Fitting a nanobody to nitrate reductase

This site on nitrate reductase from Lactobacillaceae mixes greasy helical surface with acidic side chains and stretches of loop. A binder has to cover the hydrophobic parts without leaving nearby charges and backbone groups stripped of water and short of partners.

The target sequence is: MINIEKLNSLKGGFIYLSKMIDYPTQDILNPDFLDDFKKNYPNTPHKDELTEIITAMQAYTLEDIKTHYVSLFELNNRYTLYMTYYKMTDSRERGQVLAKLKMLYEMFGVQIEGTELSDYLPLMLEFLTFSDWKDDYRQQDLKLLFSVIEDGTFNLLEKSEEESDDLYFRTISIIRAELRSCVEQPEVKQPKMTQTGGE

The starting nanobody, 120 residues long, is: QVQLQESGGGLVQPGGSLRLSCAASGLLSSLVRMSWYRQAPGKERELVATTAASVSLVQYADSVKGRFTISRDNAKNTVSLQMNSLKPEDTAVYYCNLRSFGGGGPSEYWGQGTQVTVSS

Backbone model:
Amino acid sequence: MINIEKLNSLKGGFIYLSKMIDYPTQDILNPDFLDDFKKNYPNTPHKDELTEIITAMQAYTLEDIKTHYVSLFELNNRYTLYMTYYKMTDSRERGQVLAKLKMLYEMFGVQIEGTELSDYLPLMLEFLTFSDWKDDYRQQDLKLLFSVIEDGTFNLLEKSEEESDDLYFRTISIIRAELRSCVEQPEVKQPKMTQTGGE
Amino acid sequence: QVQLQESGGGLVQPGGSLRLSCAASGLLSSLVRMSWYRQAPGKERELVATTAASVSLVQYADSVKGRFTISRDNAKNTVSLQMNSLKPEDTAVYYCNLRSFGGGGPSEYWGQGTQVTVSS
């Protein structure tokens, strides 16, 4: 179950996370971006690290950060920001999930115009900021979006273990953590006092 | 200082088309929502269309879906509204609106408005 109050407290933050992992533009390098982030990003345990990441990104030229992005996400397909790609590769399952995501967005009055796919992570994050789900009785249907992001980011981060200090993968790790903080866990059962097996 | 300048309003017959444009000057970041609102005589101002910072995500009022198209050019900080199949009930002053994303206080700016009149 999604904790809607917690998710709402993060709502204004998702656009910054989206911009940080989208194809870079001059905006991410503008000092005003960092200032705006510091003012408006919610006070989560991850805000200081995100501040450090943005500061480090701003030490690059636009050309260099674009070249890095392309090498990570476009040239060799090892890593992708299309969240259904890792688990549902080449299956009709993927097409069905993409269609369900699109229907979810349309249910909240939001349309994709252009050629972008519904599982593109920056788009999914921007949807969370952009759409009016807070007081909608269907708000728990956002579980689909959460599940797709959870599965995709888990697989991406598993594959990127050797590059875990990269600014993009640190940001994606934080995105995963922020969204996981919004999921109410079932009551945690402790192991039984008597253990039977595995001895 | 951020300033918004609308253009493209006018008089048109029912079934006709108009294209509204809004240019933003003084904008320091493209991390803003740009929208069109309208206000008919004697009515409250209502949302017509909104686009997010990404040009891929849009939202429309139900009354204009399929007839109006919002588009955005981030390089020129311009938002446009293509209005097709216009009806007399679309007659209103149309306002450009710019607003930062986030939960902080409002960084919100309004244009002065442009009149659209659909005569029957």

All structures here come from models, and the effects on binding are predicted by scoring those interfaces, not measured. Numbering runs sequentially along each chain, with no antibody scheme. Swaps are always in the nanobody, and each design is built on and compared with the best design so far.

We begin in CDR2 with leucine 57 to glutamine and valine 58 to tyrosine. Leu57 nestles among the target's Val110, Ile112, Leu123, Glu126 and Phe127, while Val58 pairs backbones with target Gln111 and leans on Glu113. The design comes out far behind in the prediction. The model finds no reliable placement, so there are no new contacts to read. A polar amide probably suits that largely greasy pocket poorly, though the tyrosine could share the blame.

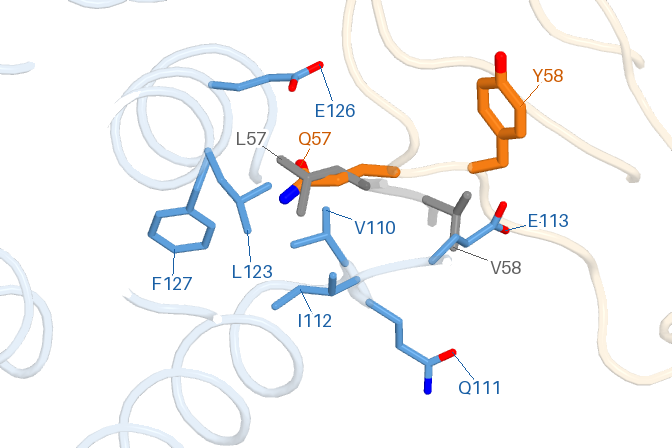
Leucine 57 to glutamine and valine 58 to tyrosine near target Val110, Gln111, Leu123 and Phe127, with old side chains gray, new ones orange and target residues blue. The close-ups each come from a single predicted structure, whose polar contacts are dashed; the text goes by what most predictions agree on, which may be fewer bonds.

Alanine 52 to serine alters a CDR2 residue resting against the target's Glu126 and Phe130. In the prediction it comes out about level, and the starting design stays. Ser52 keeps both contacts and hydrogen-bonds to Glu126, but the nanobody's Thr50 and Gln59 slip off Phe130, which may cancel the gain.

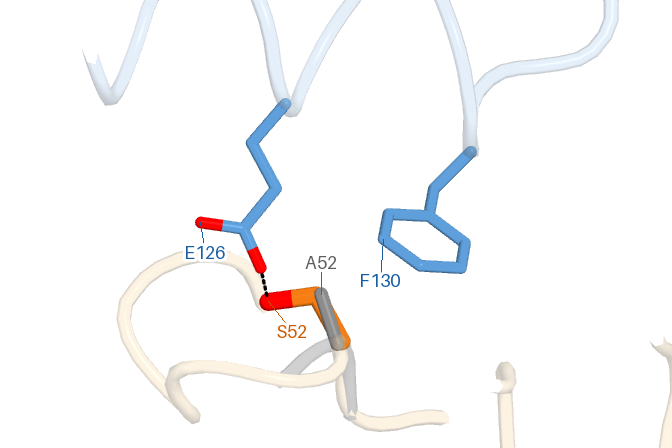
Alanine 52 to serine beside target Glu126 and Phe130.

The next design combines serine 56 to arginine with valine 58 to threonine. Ser56 makes only a backbone hydrogen bond to target Glu113, and Val58 lies along Gln111 and Glu113. The pair comes out ahead in the prediction and becomes the best design so far. With the backbone pairing intact, Arg56 forms salt bridges to target Asp22 and Glu126 and lies against Leu123, while Thr58 hydrogen-bonds to Glu113. Both plausibly suit this acidic stretch, and their shares cannot be separated.

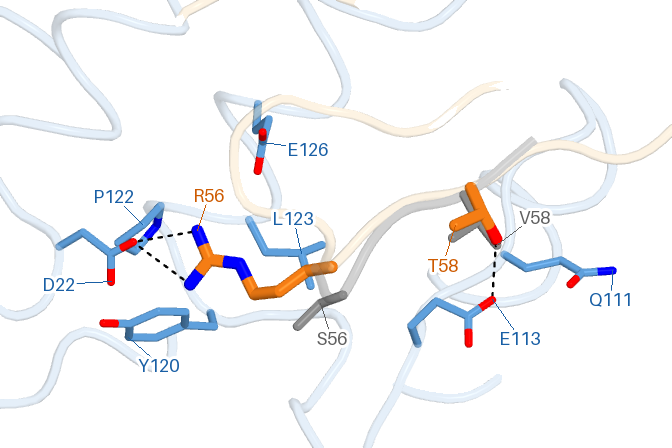
Serine 56 to arginine and valine 58 to threonine among target Asp22, Gln111, Glu113, Leu123 and Glu126.

At the rim come leucine 28 to isoleucine in CDR1 and glycine 103 to aspartate in CDR3. Leu28 only grazes the target's Asp32 and Lys39, and Gly103 its Asn40. The prediction puts this design ahead, so both swaps are kept. Ile28 now brushes target Asp36, and Asp103 brushes Lys39 and Asn40. An acid near that lysine might help, but such faint contacts do not really explain the gain.

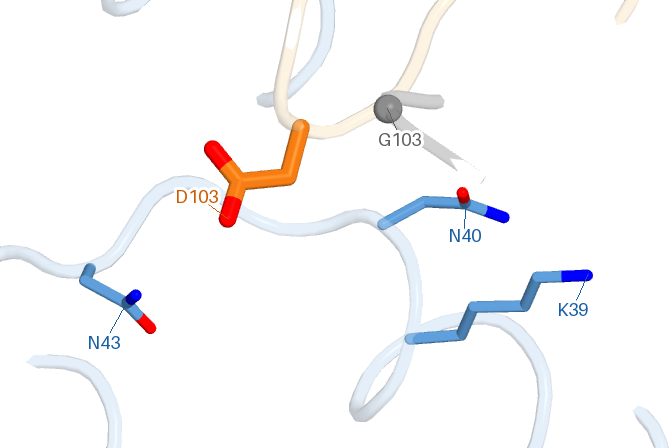
Glycine 103 to aspartate near target Lys39, Asn40 and Asn43.

Serine 54 to isoleucine is tried with aspartate 103 to methionine. Ser54 hydrogen-bonds to target Glu126 through both backbone and side chain, and Asp103 sits loosely by Lys39 and Asn40. This one comes out behind in the prediction. Ile54 touches target Ile15 instead of Glu126, Met103 settles on Asn40, and the nanobody's Leu31 loses Ile15 and Phe33. Giving up serine's bonds to the carboxylate is a likely cost, though the methionine may also matter.

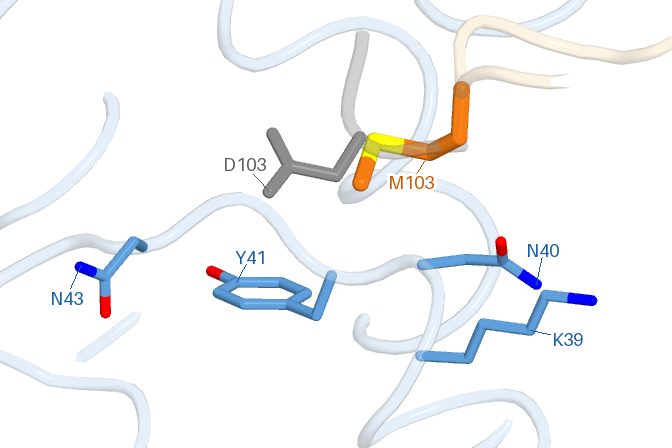
Aspartate 103 to methionine near target Lys39, Asn40 and Tyr41.

Then come leucine 31 to tyrosine and arginine 56 to lysine. Leu31, in CDR1, covers the target's Ile15, Tyr16 and Phe33. Arg56 now bridges to Asp22 and stretches along Glu116, Tyr120 and Leu123. Together they come out far behind in the prediction. Tyr31 keeps its patch and adds Lys19. Lys56 keeps the salt bridge but loses Glu116 and Tyr120, and nanobody residues 52 and 53 leave Glu126. Charge alone may be insufficient at 56, or the larger ring at 31 may displace CDR2.

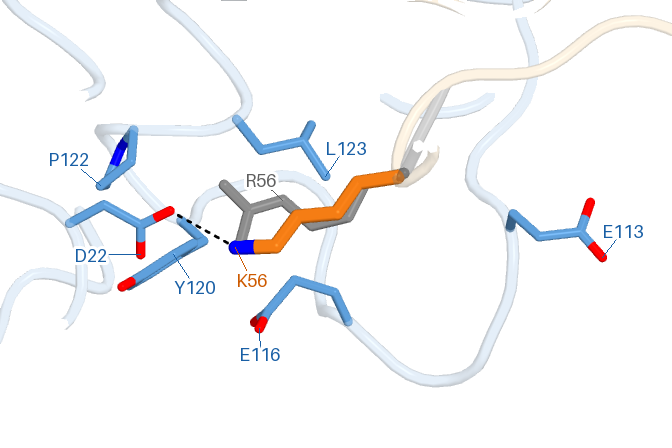
Arginine 56 to lysine among target Asp22, Glu116, Tyr120 and Leu123.

Serine 29 to leucine and phenylalanine 101 to leucine change CDR1 and CDR3 together. Ser29 hydrogen-bonds to target Asp36, and Phe101 rests on Thr129. The result is far behind in the prediction. Leu29 finds no lasting partner, Leu101 shifts to target Ile15, and the nanobody's Thr50 and Leu57 lose Phe130. The missing hydrogen bond and the missing ring are both candidate causes.

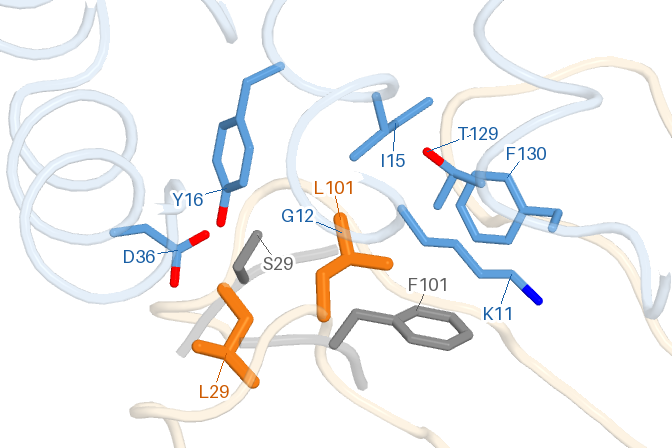
Phenylalanine 101 to leucine and serine 29 to leucine, with target Ile15, Asp36, Thr129 and Phe130.

Arginine 56 to histidine is made alone, replacing the side chain that spans target Asp22, Glu116, Tyr120 and Leu123. It comes out far behind in the prediction. His56 still touches Tyr120 and Leu123, but offers Asp22 a hydrogen bond in place of a salt bridge and misses Glu116. The backbones of the nanobody's Ala53 and Ser54 also let go of Glu126. A shorter, mostly neutral side chain seems unable to hold the loop in the same position.

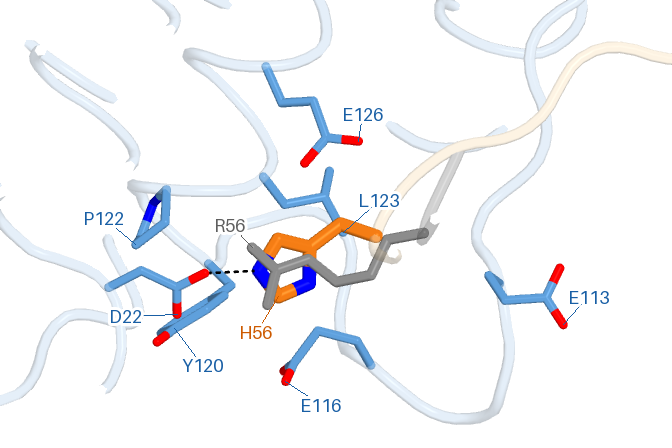
Arginine 56 to histidine among target Asp22, Glu116, Tyr120, Leu123 and Glu126.

Serine 29 to phenylalanine puts a ring where the hydroxyl bonds to target Asp36. In the prediction this lands far behind. Phe29 makes no persistent contact, and across the interface Thr50 and Leu57 lose target Phe130 while Gln59 loses the backbone of target Phe108. Such distant changes suggest that the whole nanobody shifts, which may matter more than the local bond.

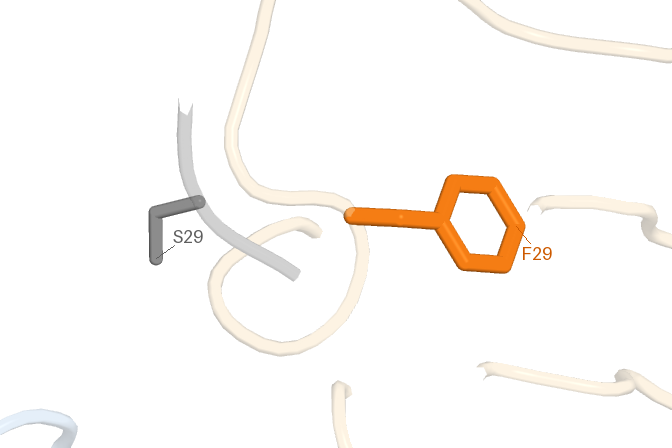
Serine 29 to phenylalanine, with the old binder laid onto the new pose and no target residue close enough to draw.

Glutamine 59 to phenylalanine changes a CDR2 residue that hydrogen-bonds to the backbone of target Phe108 and touches Gly109, Val110 and Phe130. The swap comes out behind in the prediction. Of those partners Phe59 keeps only Gly109, and Thr50 and Leu57 again come off the target's Phe130. Exposed backbone probably favors an amide that can bond to it over a ring that cannot.

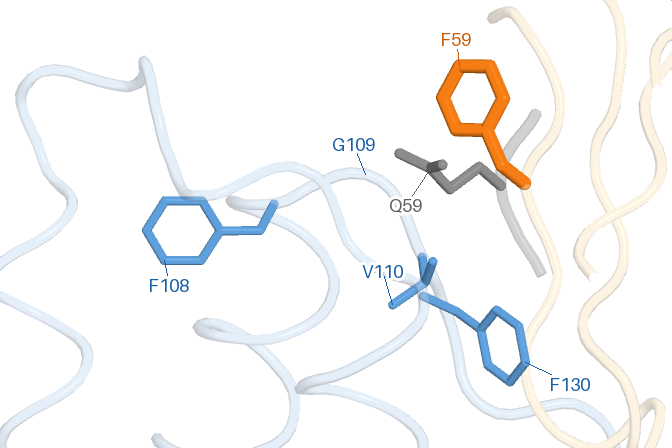
Glutamine 59 to phenylalanine beside target Phe108, Gly109, Val110 and Phe130.

In CDR1 we try arginine 33 to tryptophan. The arginine lies on target Phe130, bonds to its backbone and makes a salt bridge with Asp132. The prediction places this design behind. Trp33 covers Thr129 and Phe130 but makes neither polar interaction, and the bulky ring apparently does not repay that loss.

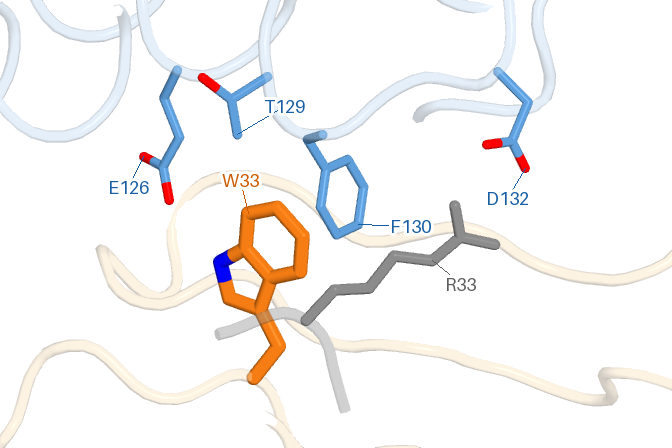
Arginine 33 to tryptophan near target Thr129, Phe130 and Asp132.

Alanine 52 to serine returns, with the alanine still against target Glu126 and Phe130, now in a nanobody carrying Ile28, Arg56, Thr58 and Asp103. It comes out ahead in the prediction and is kept. Ser52 makes the same hydrogen bond to Glu126 as before, but this time no other contact is lost. Perhaps the altered CDR2 is steady enough to take the hydroxyl without shifting.

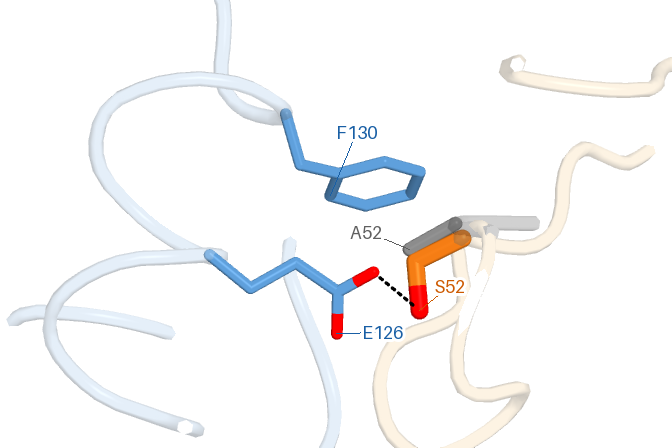
Alanine 52 to serine next to target Glu126 and Phe130.

One design brings together arginine 33 to isoleucine, alanine 53 to proline, serine 100 to tyrosine and glycine 102 to threonine. Arg33 holds target Phe130 and Asp132, and the Ala53 backbone bonds to Glu126. Ser100 has no regular partner, and Gly102 skims Asn40. The combination comes out ahead in the prediction, and all four go forward. Ile33 keeps only the Phe130 contact, and Pro53, which has no backbone NH, trades its bond for contact with target Ile15. Tyr100 and Thr102 add no contacts, while Phe101 gains target Gly12. Snugger hydrophobic fit and stiffer loops may outweigh the lost polar bonds, but no single swap can take the credit.

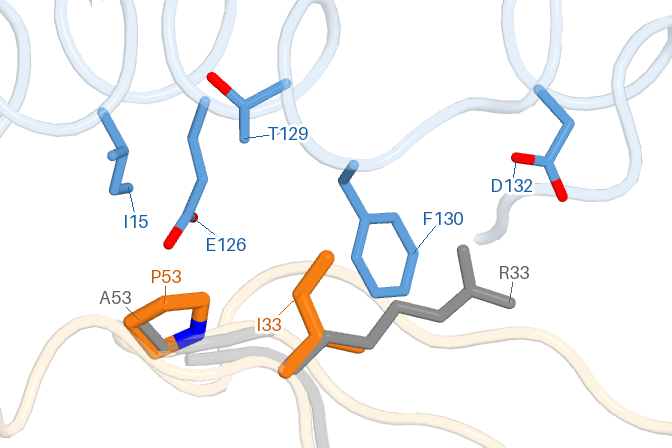
Arginine 33 to isoleucine and alanine 53 to proline, with target Ile15, Glu126, Phe130 and Asp132.

Valine 32 to alanine and glutamate 108 to aspartate concern nanobody residues with no consistent hold on the target. The design comes out about even in the prediction and is not kept. Neither new side chain engages the target, and the small gains and losses elsewhere seem to balance.

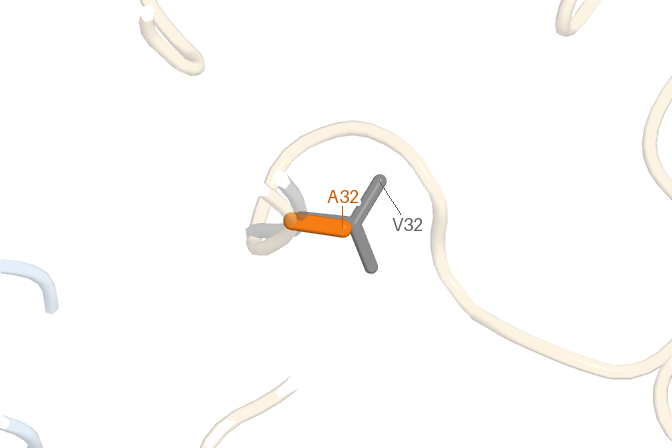
Valine 32 to alanine, with no target residue near enough to draw.

Serine 29 to phenylalanine reappears alongside threonine 102 to leucine. Ser29 still bonds to target Asp36, and Thr102 just reaches Asn40. The prediction leaves this design roughly level, so the best design so far stands. Phe29 again finds no partner and Leu102 stays peripheral, but the contacts with target Phe130 survive. The bond to Asp36 therefore looks dispensable here, whether because of the intervening swaps or the leucine.

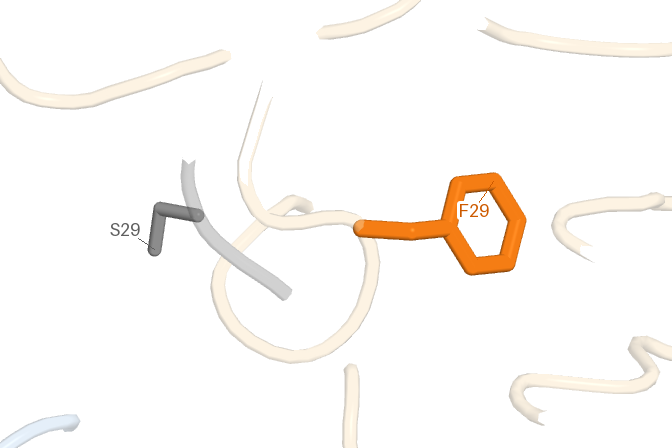
Serine 29 to phenylalanine, with the old binder overlaid on the new pose and no target residue within drawing range.

Next are threonine 51 to proline, leucine 57 to glutamine, threonine 102 to valine and aspartate 103 to serine. Leu57 fills its pocket, which now includes target Phe130. Thr51 grazes that ring, and Thr102 and Asp103 hover by Asn40. This design comes out far behind in the prediction. Gln57 bonds to Glu126 and the Leu123 backbone but loses Ile112. Pro51 stays marginal, Val102 and Ser103 engage Asn40, and the nanobody's Arg99 loses its salt bridge to target Asp132. Burying an amide is again the suspect, though the proline could also distort CDR2.

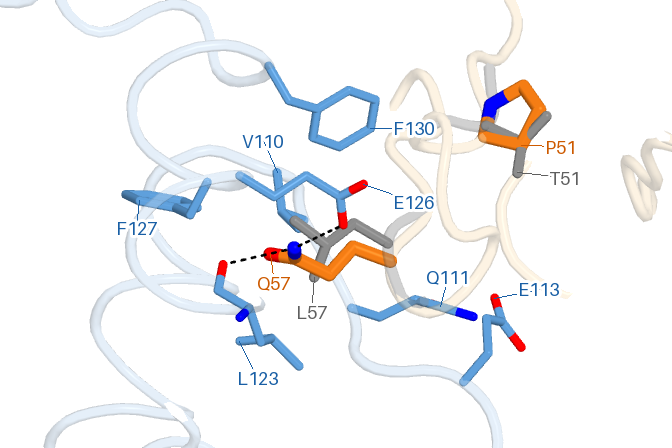
Leucine 57 to glutamine and threonine 51 to proline, with target Val110, Leu123, Glu126, Phe127 and Phe130.

Threonine 51 to phenylalanine and leucine 57 to methionine revisit the residue at the edge of target Phe130 and the one in the pocket. They come out behind in the prediction. Phe51 gains nothing, and Met57 keeps most of the pocket but, like glutamine, misses target Ile112. Leucine's branched shape may matter as well as its greasiness, although the ring at 51 could contribute.

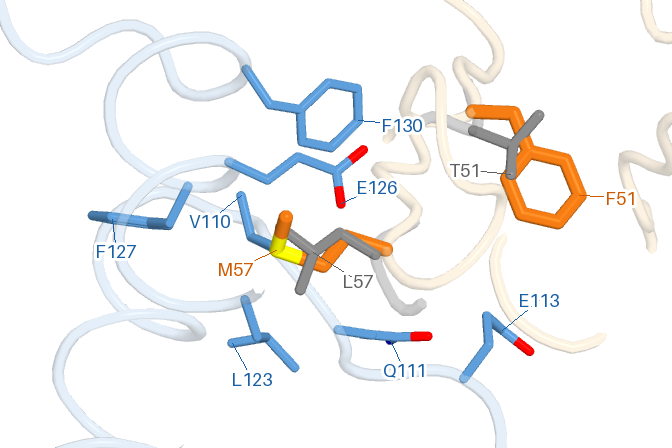
Leucine 57 to methionine and threonine 51 to phenylalanine, with target Val110, Leu123, Phe127 and Phe130.

Leucine 31 to valine is paired with arginine 56 to tyrosine. Leu31 covers target Ile15, Tyr16, Lys19 and Phe33, and Arg56 runs along Glu116, Tyr120 and Leu123 to Asp22. The design comes out neither ahead nor behind in the prediction and is set aside. Val31 loses only Phe33. Tyr56 hydrogen-bonds to Asp22 and keeps arginine's other partners, including Glu116, which lysine and histidine both miss. Reach and breadth may thus count for more here than charge.

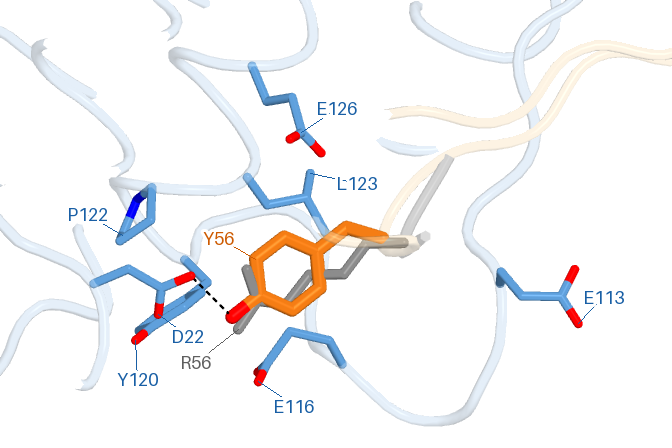
Arginine 56 to tyrosine among target Asp22, Glu116, Tyr120 and Leu123.

The best design overall carries Ile28, Ile33, Ser52, Pro53, Arg56, Thr58, Tyr100, Thr102 and Asp103. It comes out far ahead of the start in the prediction, with a confidently modelled interface.

Its sequence is: QVQLQESGGGLVQPGGSLRLSCAASGLISSLVIMSWYRQAPGKERELVATTSPSVRLTQYADSVKGRFTISRDNAKNTVSLQMNSLKPEDTAVYYCNLRYFTDGGPSEYWGQGTQVTVSS

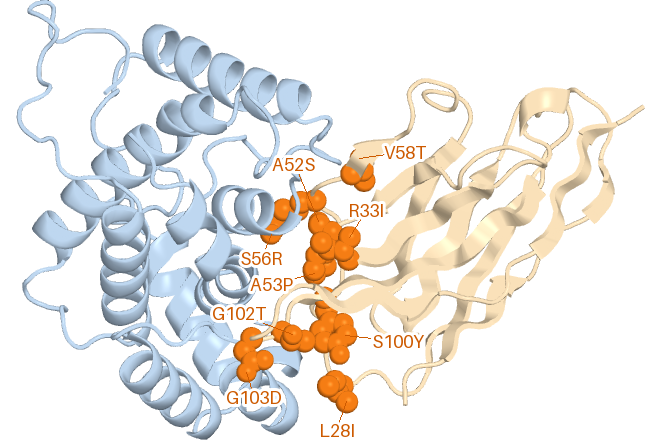
The whole final complex, with the target pale blue, the binder pale orange and the side chains that differ from the start as orange spheres.

The predictions favor a binder whose CDR2 carries the interface. They favor leucine at 57, in the target pocket formed by Val110, Ile112, Leu123 and Phe127, and at 56 a long, flat-ended side chain that reaches Asp22 while covering Glu116 and Tyr120, either arginine or possibly tyrosine. Small hydroxyls at 52 and 54 serve target Glu126, Thr58 pairs with the Gln111 to Glu113 loop, and Gln59 bonds to the Phe108 backbone. Around this core, modest aliphatic residues at 31, 33 and 53 cover the target's Ile15, Tyr16 and Phe130, with Phe101 against Thr129.

The predictions argue against histidine at 56, phenylalanine at 59 and tryptophan at 33. Less certainly, since these came with other swaps, they disfavor glutamine or methionine at 57, lysine at 56 and isoleucine at 54. Serine is the safer choice at 29, although that position, like 52, shows that a swap's predicted effect depends on the rest of the nanobody.